The starting design is a 63-residue minibinder that lays two helices against a helical patch of the nucleoside deoxyribosyltransferase from Manhattanvirus drmanhattan.

Target sequence: MRLYLAGPMRGYPRWNFDAFERGASALRSAGFEVASPAETDLANGFDPDAPAELFTREHLISALLRDAELVLHSDGVALMEGWRDSKGAMAERALGRAVGIPVRPVSHWLNDGPTPQEGTNE

Starting binder: QKVTLEEVEEALDEIIYLADALGPDEDSPFADAKYSDEEKAEFRKELPKAIIKLKKLIKKHNQ

The predicted pose of the binder on its target:
């Protein structure tokens, strides 16, 4: 089960990367696959330690659209603390709800675990 | 033609508005009272269109 990890990035120290790393690690340890926008940004050459002034409108356009596409290919959305602070995270939550995938806080996913119980639960 | 930030933000704002209007969650048990059944029926027709608009922006940006 693949979860998109939604949370605030802009305006946070190091674009909130430490929180994304903790959230992704916790969810993976519980047995989920995780799509993290922080990891996707790193893979595309983003440096969270660089001055924020180097982040352009074109980078923001690309990030918003790429992250929306990740939600569309996920089985659920995991909401980090502070998601209400971010238009991107609010949009990702709304998009997940609109396409009918579960949207829940990270703590909910950690409590219940990943396994859909389709005929294998004993 | 180049995708603008304003186009992306408008598409996302529309999806946020429509999703909130259509669906109370456990955080907002009285949200349903804000809109009539007729208004919600219209929003249900508009939400797929808003998602298509977003997908077109994604495709245009990736060209």
């Amino acid at each position: 089960m693949r979860l998109y990890l939604a949370g605030p990035m802009r305006g946070y120290p190091r674009w909130n990367f430490d929180a994304f790393e903790r959230g992704a690690s916790a969810l993976r340890s519980a047995g989920f696959e995780v799509a993290s926008p922080a990891e996707t940004d790193l893979a595309n050459g983003f440096d969270p330690d660089a001055p924020a002034e180097l982040f352009t409108r074109e980078h923001l356009i690309s990030a918003l659209l790429r992250d929306a596409e990740l939600v569309l290919h996920s089985d659920g959305v995991a909401l980090m603390e502070g998601w209400r602070d971010s238009k991107g995270a609010m949009a990702e939550r709304a998009l997940g709800r609109a396409v009918g995938i579960p949207v829940r806080p990270v703590s909910h996913w950690l409590n219940d675990g990943p396994t859909p119980q389709e005929g294998t639960n004993e | 033609q180049k995708v603008t930030l304003e186009e992306v933000e408008e598409a996302l704002d529309e999806i946020i508005y429509l999703a909130d209007a259509l669906g109370p969650d456990e955080d907002s048990p009285f949200a349903d009272a804000k809109y009539s059944d007729e208004e919600k029926a219209e929003f249900r027709k508009e939400l797929p269109k808003a998602i298509i608009k977003l997908k077109k922006l994604i495709k245009k940006h990736n060209q």

On the binder's first helix, Leu5, Val8, Leu12, Ile15, Ile16 and Ala19 follow a largely nonpolar strip from target Leu60 and Ile61 to Ala94 and Leu95. The second helix, from Leu47 to His61, runs back from target Ala98 to Ser62. Binder Asp20 and the loop's Asp25 and Asp27 form salt bridges at a basic edge made of target Arg84, Arg93 and Arg97.

All structures and outcomes here are computed, not measured. Each step mutates the reference, meaning the best binder so far.

## Step 1: Leu5 and Leu47

Two changes are made to the binder: leucine 5 to valine and leucine 47 to proline. The predicted outcome for binding is a large decline. The shorter Val5 loses target Leu60, and Pro47 gives up target Ala98 and may also distort the second helix. Either could be responsible, and the starting design remains the reference.

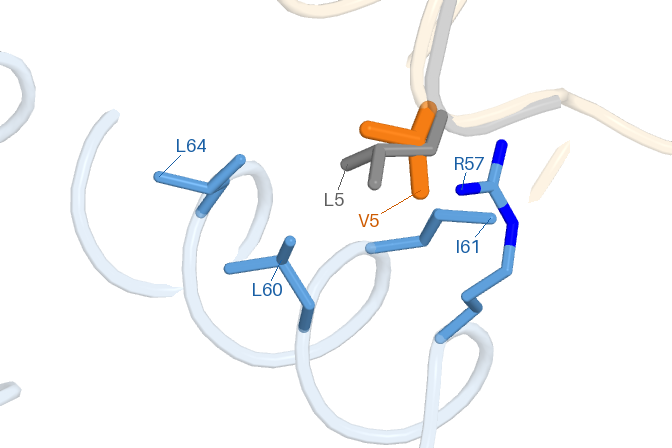
Leucine 5 to valine beside target Arg57, Leu60, Ile61 and Leu64, with the old side chain gray, the new one orange and target residues blue. Only one of the repeated predictions is pictured each time, with dashes for its possible hydrogen bonds; a bond that most other predictions lack is treated as absent in the text.

## Step 2: Asp13 and Asp27

Mutating aspartate 13 to asparagine and aspartate 27 to arginine leaves a binder predicted to be about equally good. Salt bridges to target Lys87 and Arg84 disappear, and Arg27 rests against Arg84 despite their like charges. These ion pairs seem to add little, perhaps because water competes for them. Neither mutation is kept.

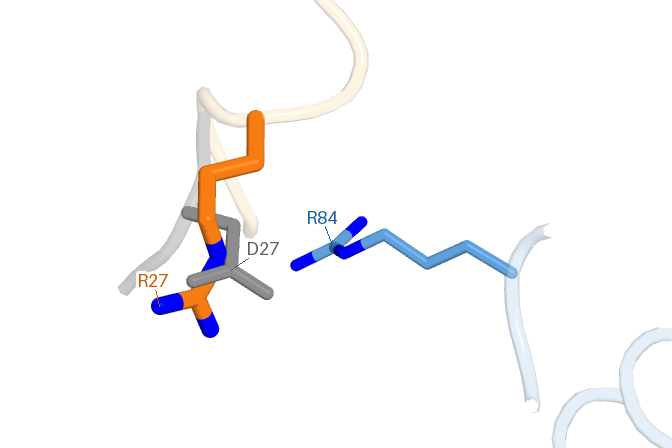
Aspartate 27 to arginine beside target Arg84.

## Step 3: Thr4 and Glu14

With threonine 4 to serine and glutamate 14 to methionine, the modelled interaction is essentially unaffected. Position 4 only grazes target Ile61 in either form, and position 14 has no stable partner, so methionine's nonpolar surface apparently goes unused. The reference stands.

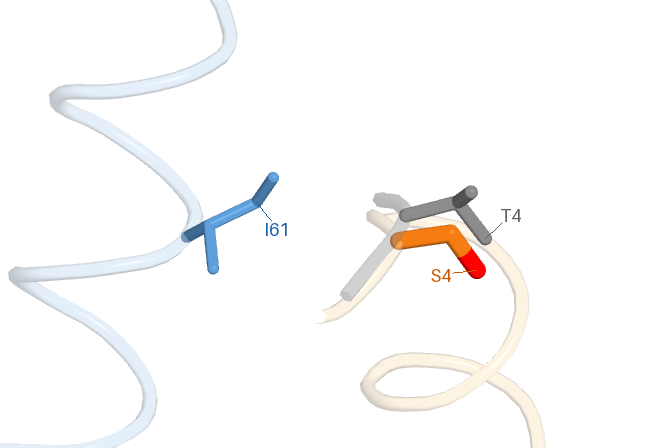
Threonine 4 to serine near target Ile61.

## Step 4: Glu9 and Ile15

Against the reference, the variant with glutamate 9 to alanine and isoleucine 15 to valine is predicted to bind far more weakly. It cannot be placed reliably on the target, so its contacts are unknown. In the reference, Glu9 only brushes target Lys87, whereas Ile15 sits against target Ala94 and Leu95, making the trimmed isoleucine the likelier cause. Both mutations are dropped.

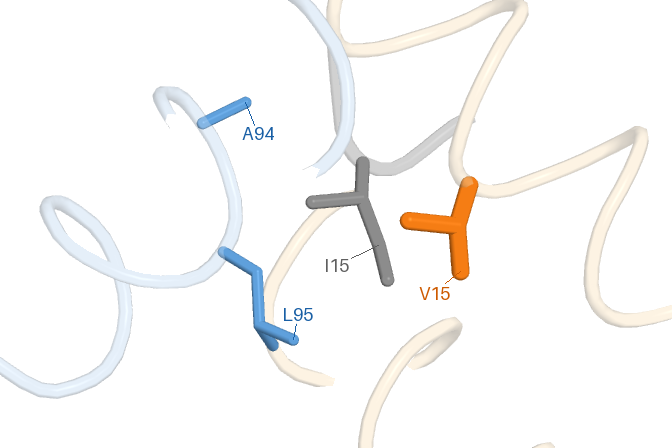
Isoleucine 15 to valine with target Ala94 and Leu95.

## Step 5: Leu12 and Ile51

The binder receives leucine 12 to glutamine and isoleucine 51 to valine. The predicted outcome is an improvement. Gln12 keeps target Ala91 but leaves Leu64, Val51 shifts from target Ala98 to Leu95, and binder Ile16 now reaches target Lys87. The helices may settle differently, though the contacts do not clearly explain the gain. This variant becomes the reference.

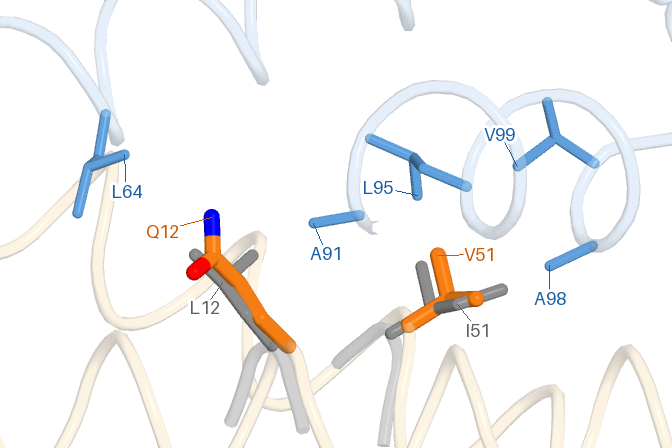
Leucine 12 to glutamine and isoleucine 51 to valine among target Leu64, Ala91, Leu95, Ala98 and Val99.

## Step 6: Gln12 and Asp20

Changing glutamine 12 to isoleucine and aspartate 20 to glutamate leaves a binder predicted to be weaker. Ile12 regains target Leu64, but binder Ile16 loses target Lys87. Glu20 pairs with target Arg93 and Arg97, as Asp20 does in the reference. Taken with step 5, this suggests that glutamine suits position 12 better than a branched nonpolar residue, although neither step isolates it. The reference is retained.

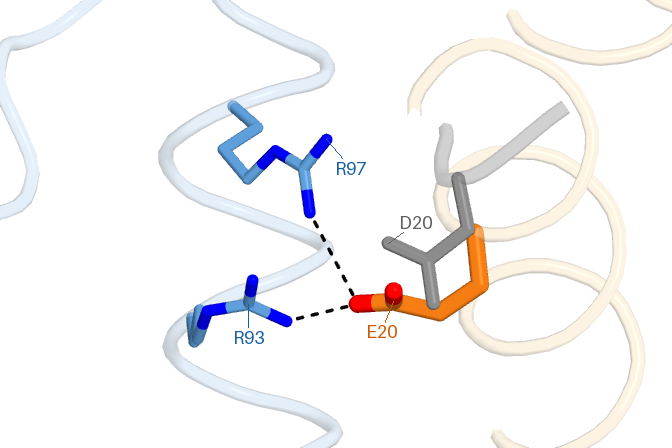
Aspartate 20 to glutamate beside target Arg93 and Arg97.

## Step 7: Lys2 and Gly23

The computed interaction is about the same with lysine 2 to arginine and glycine 23 to arginine. Position 2 loses a salt bridge to target Glu58. Arg23 keeps the backbone hydrogen bond to target Arg97 but brings a like charge close, while binder Asp25 gains a bridge to that arginine. Gains and losses may cancel, and neither mutation carries forward.

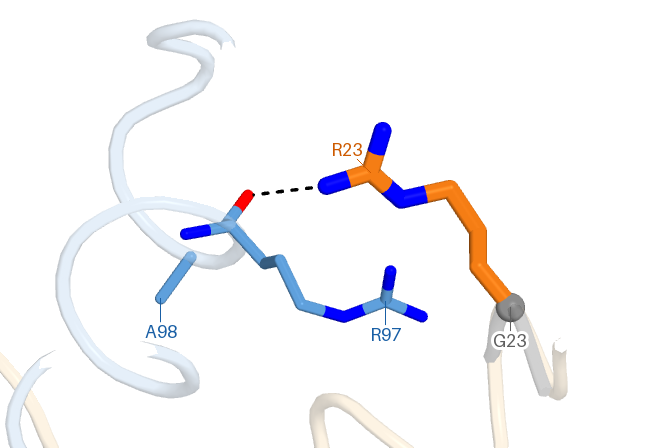
Glycine 23 to arginine near target Arg97 and Ala98.

## Step 8: Asp25 and His61

The variant with aspartate 25 to glutamate and histidine 61 to glutamine is expected to bind about as well as the reference. Glu25 loses the bridge to target Arg93. Gln61 lies less closely against target Ser62 but preserves the hydrogen bond to it and the contact with Leu65. A new hydrogen bond from binder Asn62 to target Glu69 may offset the losses. The reference is unchanged.

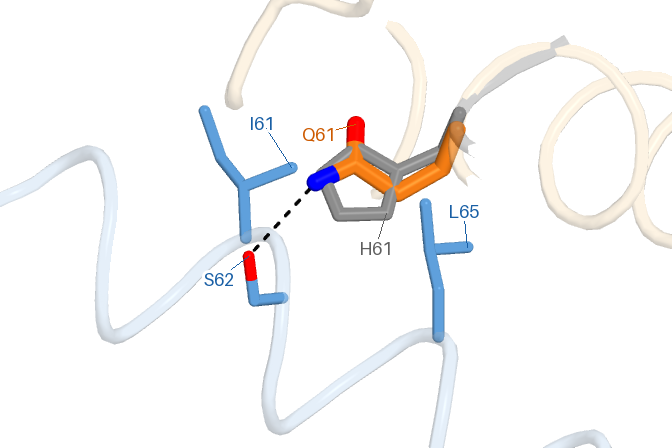
Histidine 61 to glutamine beside target Ile61, Ser62 and Leu65.

## Step 9: Ala19 and Gly23

The mutations are alanine 19 to threonine and glycine 23 to methionine. The outcome for predicted binding is an improvement. Thr19 meets target Ala98 instead of Ala94, and Met23 keeps the backbone hydrogen bond to target Arg97 while also lying against that residue. Binder Asp25 gains a bridge to Arg97, and Val51 eases off target Leu95.

The same bridge appears in step 7 without a net benefit, so it is probably not the whole explanation. Methionine may help by covering the arginine's hydrocarbon stem without adding charge, but Thr19 could equally contribute. Both mutations enter the reference.

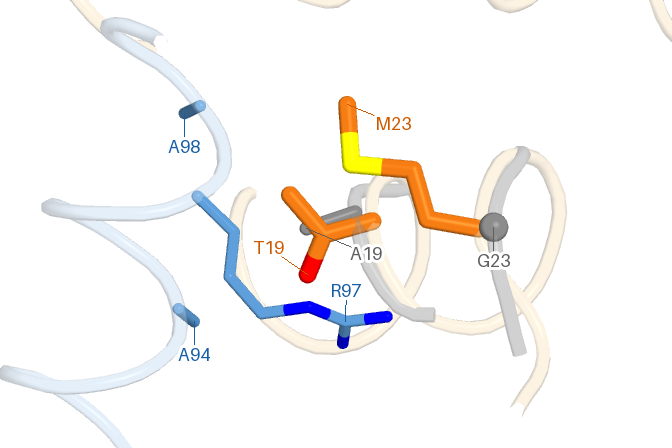
Alanine 19 to threonine and glycine 23 to methionine with target Ala94, Arg97 and Ala98.

## Step 10: Asp25 and Leu47

Mutating aspartate 25 to threonine and leucine 47 to phenylalanine leaves the modelled binding weaker. Neutral Thr25 replaces salt bridges to target Arg93 and Arg97 with a hydrogen bond to Arg93, while Phe47 stays on target Ala98. Lost charge pairing, added bulk or both could explain the decline. The variant is set aside.

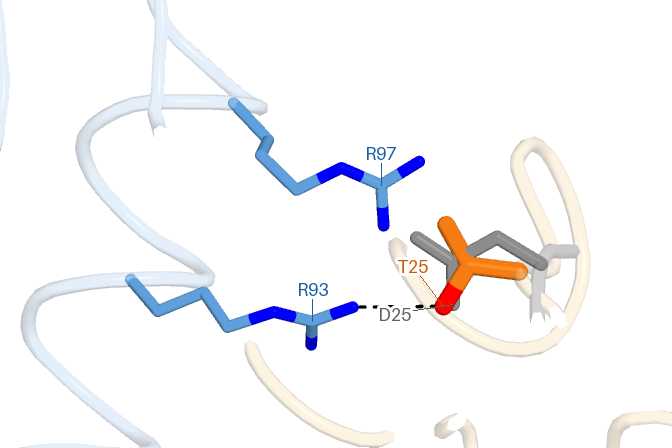
Aspartate 25 to threonine beside target Arg93 and Arg97.

## Step 11: Asp13 and Lys56

With aspartate 13 to asparagine and lysine 56 to alanine, the predicted interaction is essentially unaffected. Neither position holds a lasting target contact before or after, consistent with the tolerance of Asn13 in step 2. The reference stays.

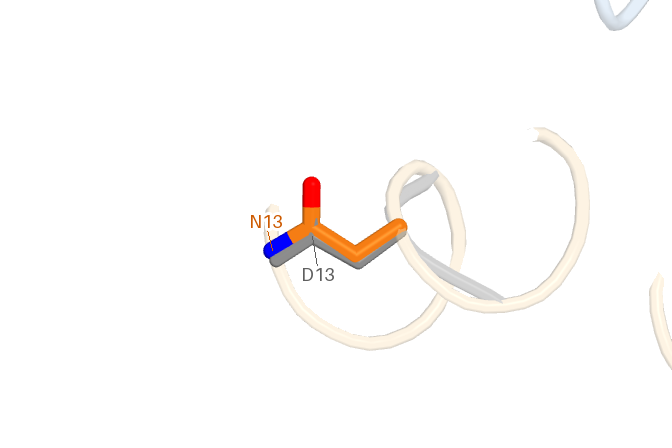
Aspartate 13 to asparagine, with no target residue close enough to show.

## Step 12: Val3 and Leu47

Compared with the reference, the variant with valine 3 to isoleucine and leucine 47 to phenylalanine is predicted to bind more weakly. Ile3 firms up a glancing contact with target Leu65, and Phe47 again meets target Ala98. Both Phe47 variants decline, and both bring binder Thr19 onto target Ala94, suggesting that the ring nudges the binder into a poorer fit. Neither mutation is kept.

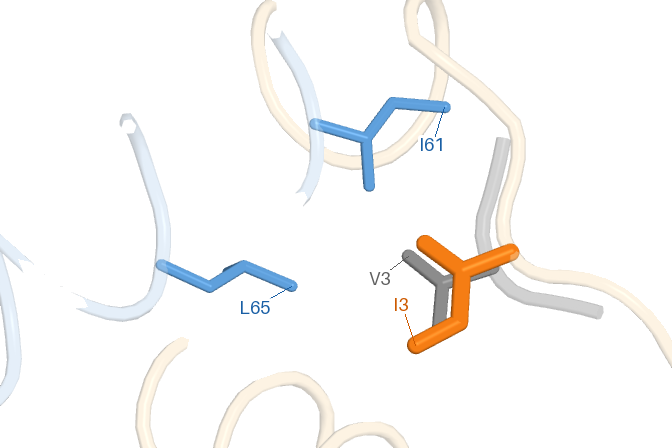
Valine 3 to isoleucine near target Ile61 and Leu65.

## Step 13: Phe30 and Lys59

The binder takes phenylalanine 30 to tyrosine and lysine 59 to glutamate. The computed outcome is no appreciable change. Neither the old nor the new side chains engage the target consistently, which probably explains why even a charge reversal is tolerated. The reference holds.

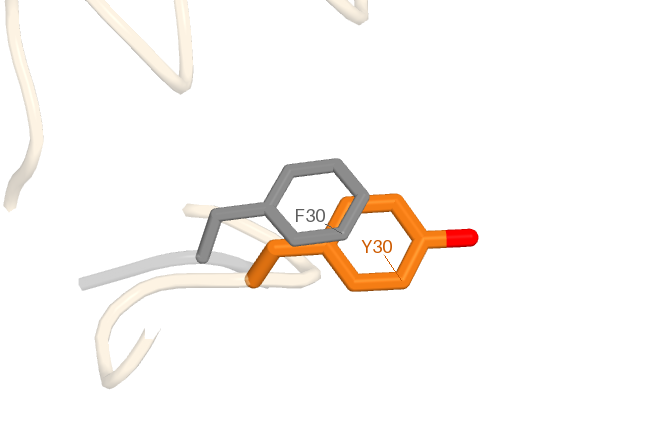
Phenylalanine 30 to tyrosine, with no target residue near enough to draw.

## Step 14: Val3 and Lys55

Changing valine 3 to proline and lysine 55 to isoleucine leaves a binder expected to be about as good. Pro3, outside the helix, settles against target Leu65. Ile55 contacts target Leu72 as lysine does, suggesting that hydrocarbon is enough here and the charge is dispensable. The mutations are not adopted.

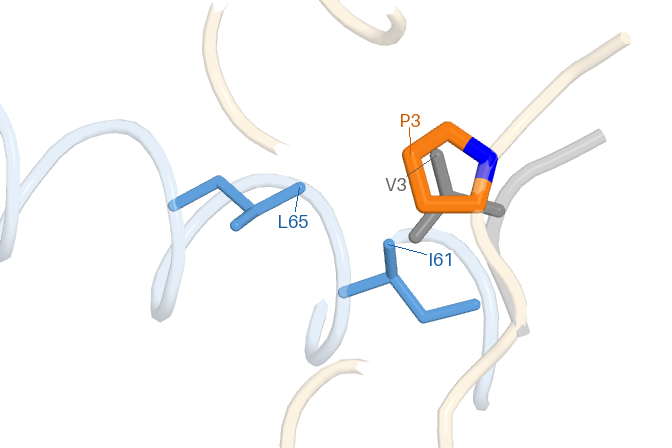
Valine 3 to proline near target Ile61 and Leu65.

## Step 15: Asp25 and Val51

With aspartate 25 to tryptophan and valine 51 to tyrosine, the predicted interaction suffers heavily. Trp25 lies against target Arg84 and Arg93 but forfeits the bridges to Arg93 and Arg97. Tyr51 presses on target Leu72, Leu95 and Val99, where valine makes only light contact. Meanwhile, binder Asp27 loses target Trp83 and binder Lys55 loses target Leu72. The large rings probably crowd their neighbors, and the lost charge may add to the cost. The reference is retained.

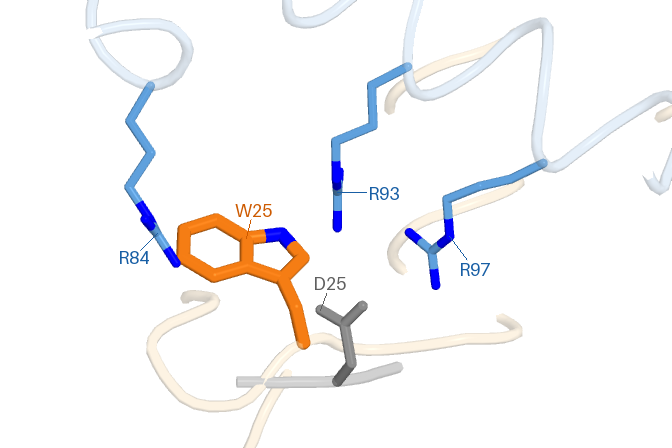
Aspartate 25 to tryptophan among target Arg84, Arg93 and Arg97.

## Step 16: Glu6 and Glu9

The variant with glutamate 6 to glutamine and glutamate 9 to lysine is predicted to bind about the same as the reference. Gln6 gives up a salt bridge to target Arg57, and position 9 has no stable partner with either charge. That tolerance points further toward Val15 as the problem in step 4. Neither mutation is kept.

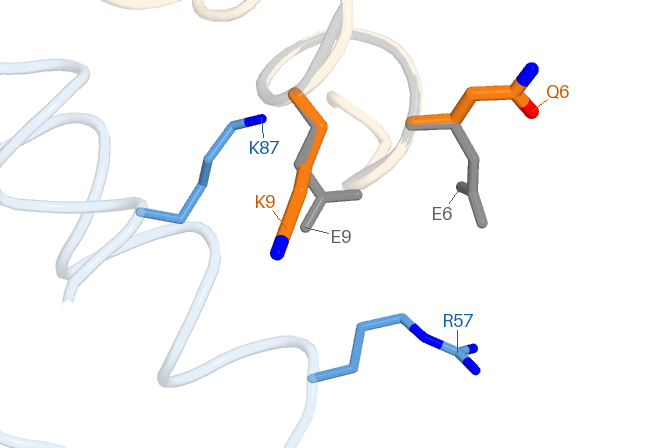
Glutamate 6 to glutamine and glutamate 9 to lysine with target Arg57 and Lys87.

## The resulting design and what the target favors

The best design comes from step 9 and is predicted to bind far better than the start, with a confidently modelled interface. It carries leucine 12 to glutamine, alanine 19 to threonine, glycine 23 to methionine and isoleucine 51 to valine.

Final binder: QKVTLEEVEEAQDEIIYLTDALMPDEDSPFADAKYSDEEKAEFRKELPKAVIKLKKLIKKHNQ

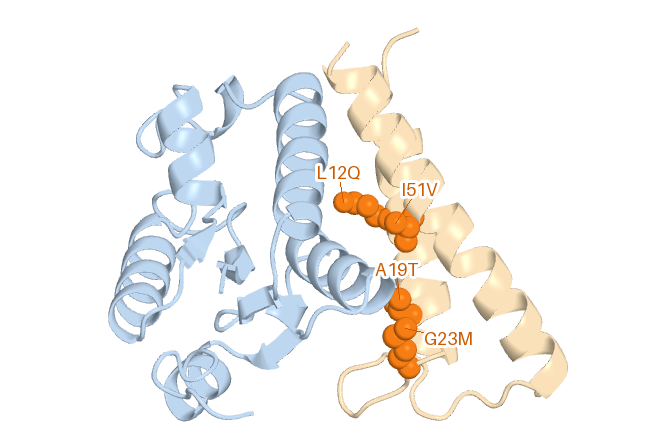
The final complex, with the target pale blue, the binder pale orange and side chains that differ from the start as orange spheres.

The predictions favor a core of medium-sized aliphatic side chains on the binder: Leu5 against target Leu60 and Ile61, Ile15 against Ala94 and Leu95, and Leu47 against Ala98. Binder Val8, Ile16, Leu54 and Ile58 complete this surface but are untested. Beside it, the favored binder pairs are polar Gln12 with small Val51, and Thr19 with flexible, uncharged Met23, each supported only as a pair.

At target Arg93 and Arg97, the predictions favor keeping binder Asp20 and Asp25 and the backbone hydrogen bond from position 23, although glutamate at 25 is tolerated in an earlier reference. Binder position 61 accepts histidine or glutamine as a hydrogen-bond partner for target Ser62, and the salt bridges from binder positions 2, 6, 13 and 27 appear dispensable.

Judging from paired mutations, the predictions argue against shortening binder Leu5 or Ile15, placing proline or phenylalanine at 47, removing the charge at 25, and putting large aromatic rings at 25 and 51.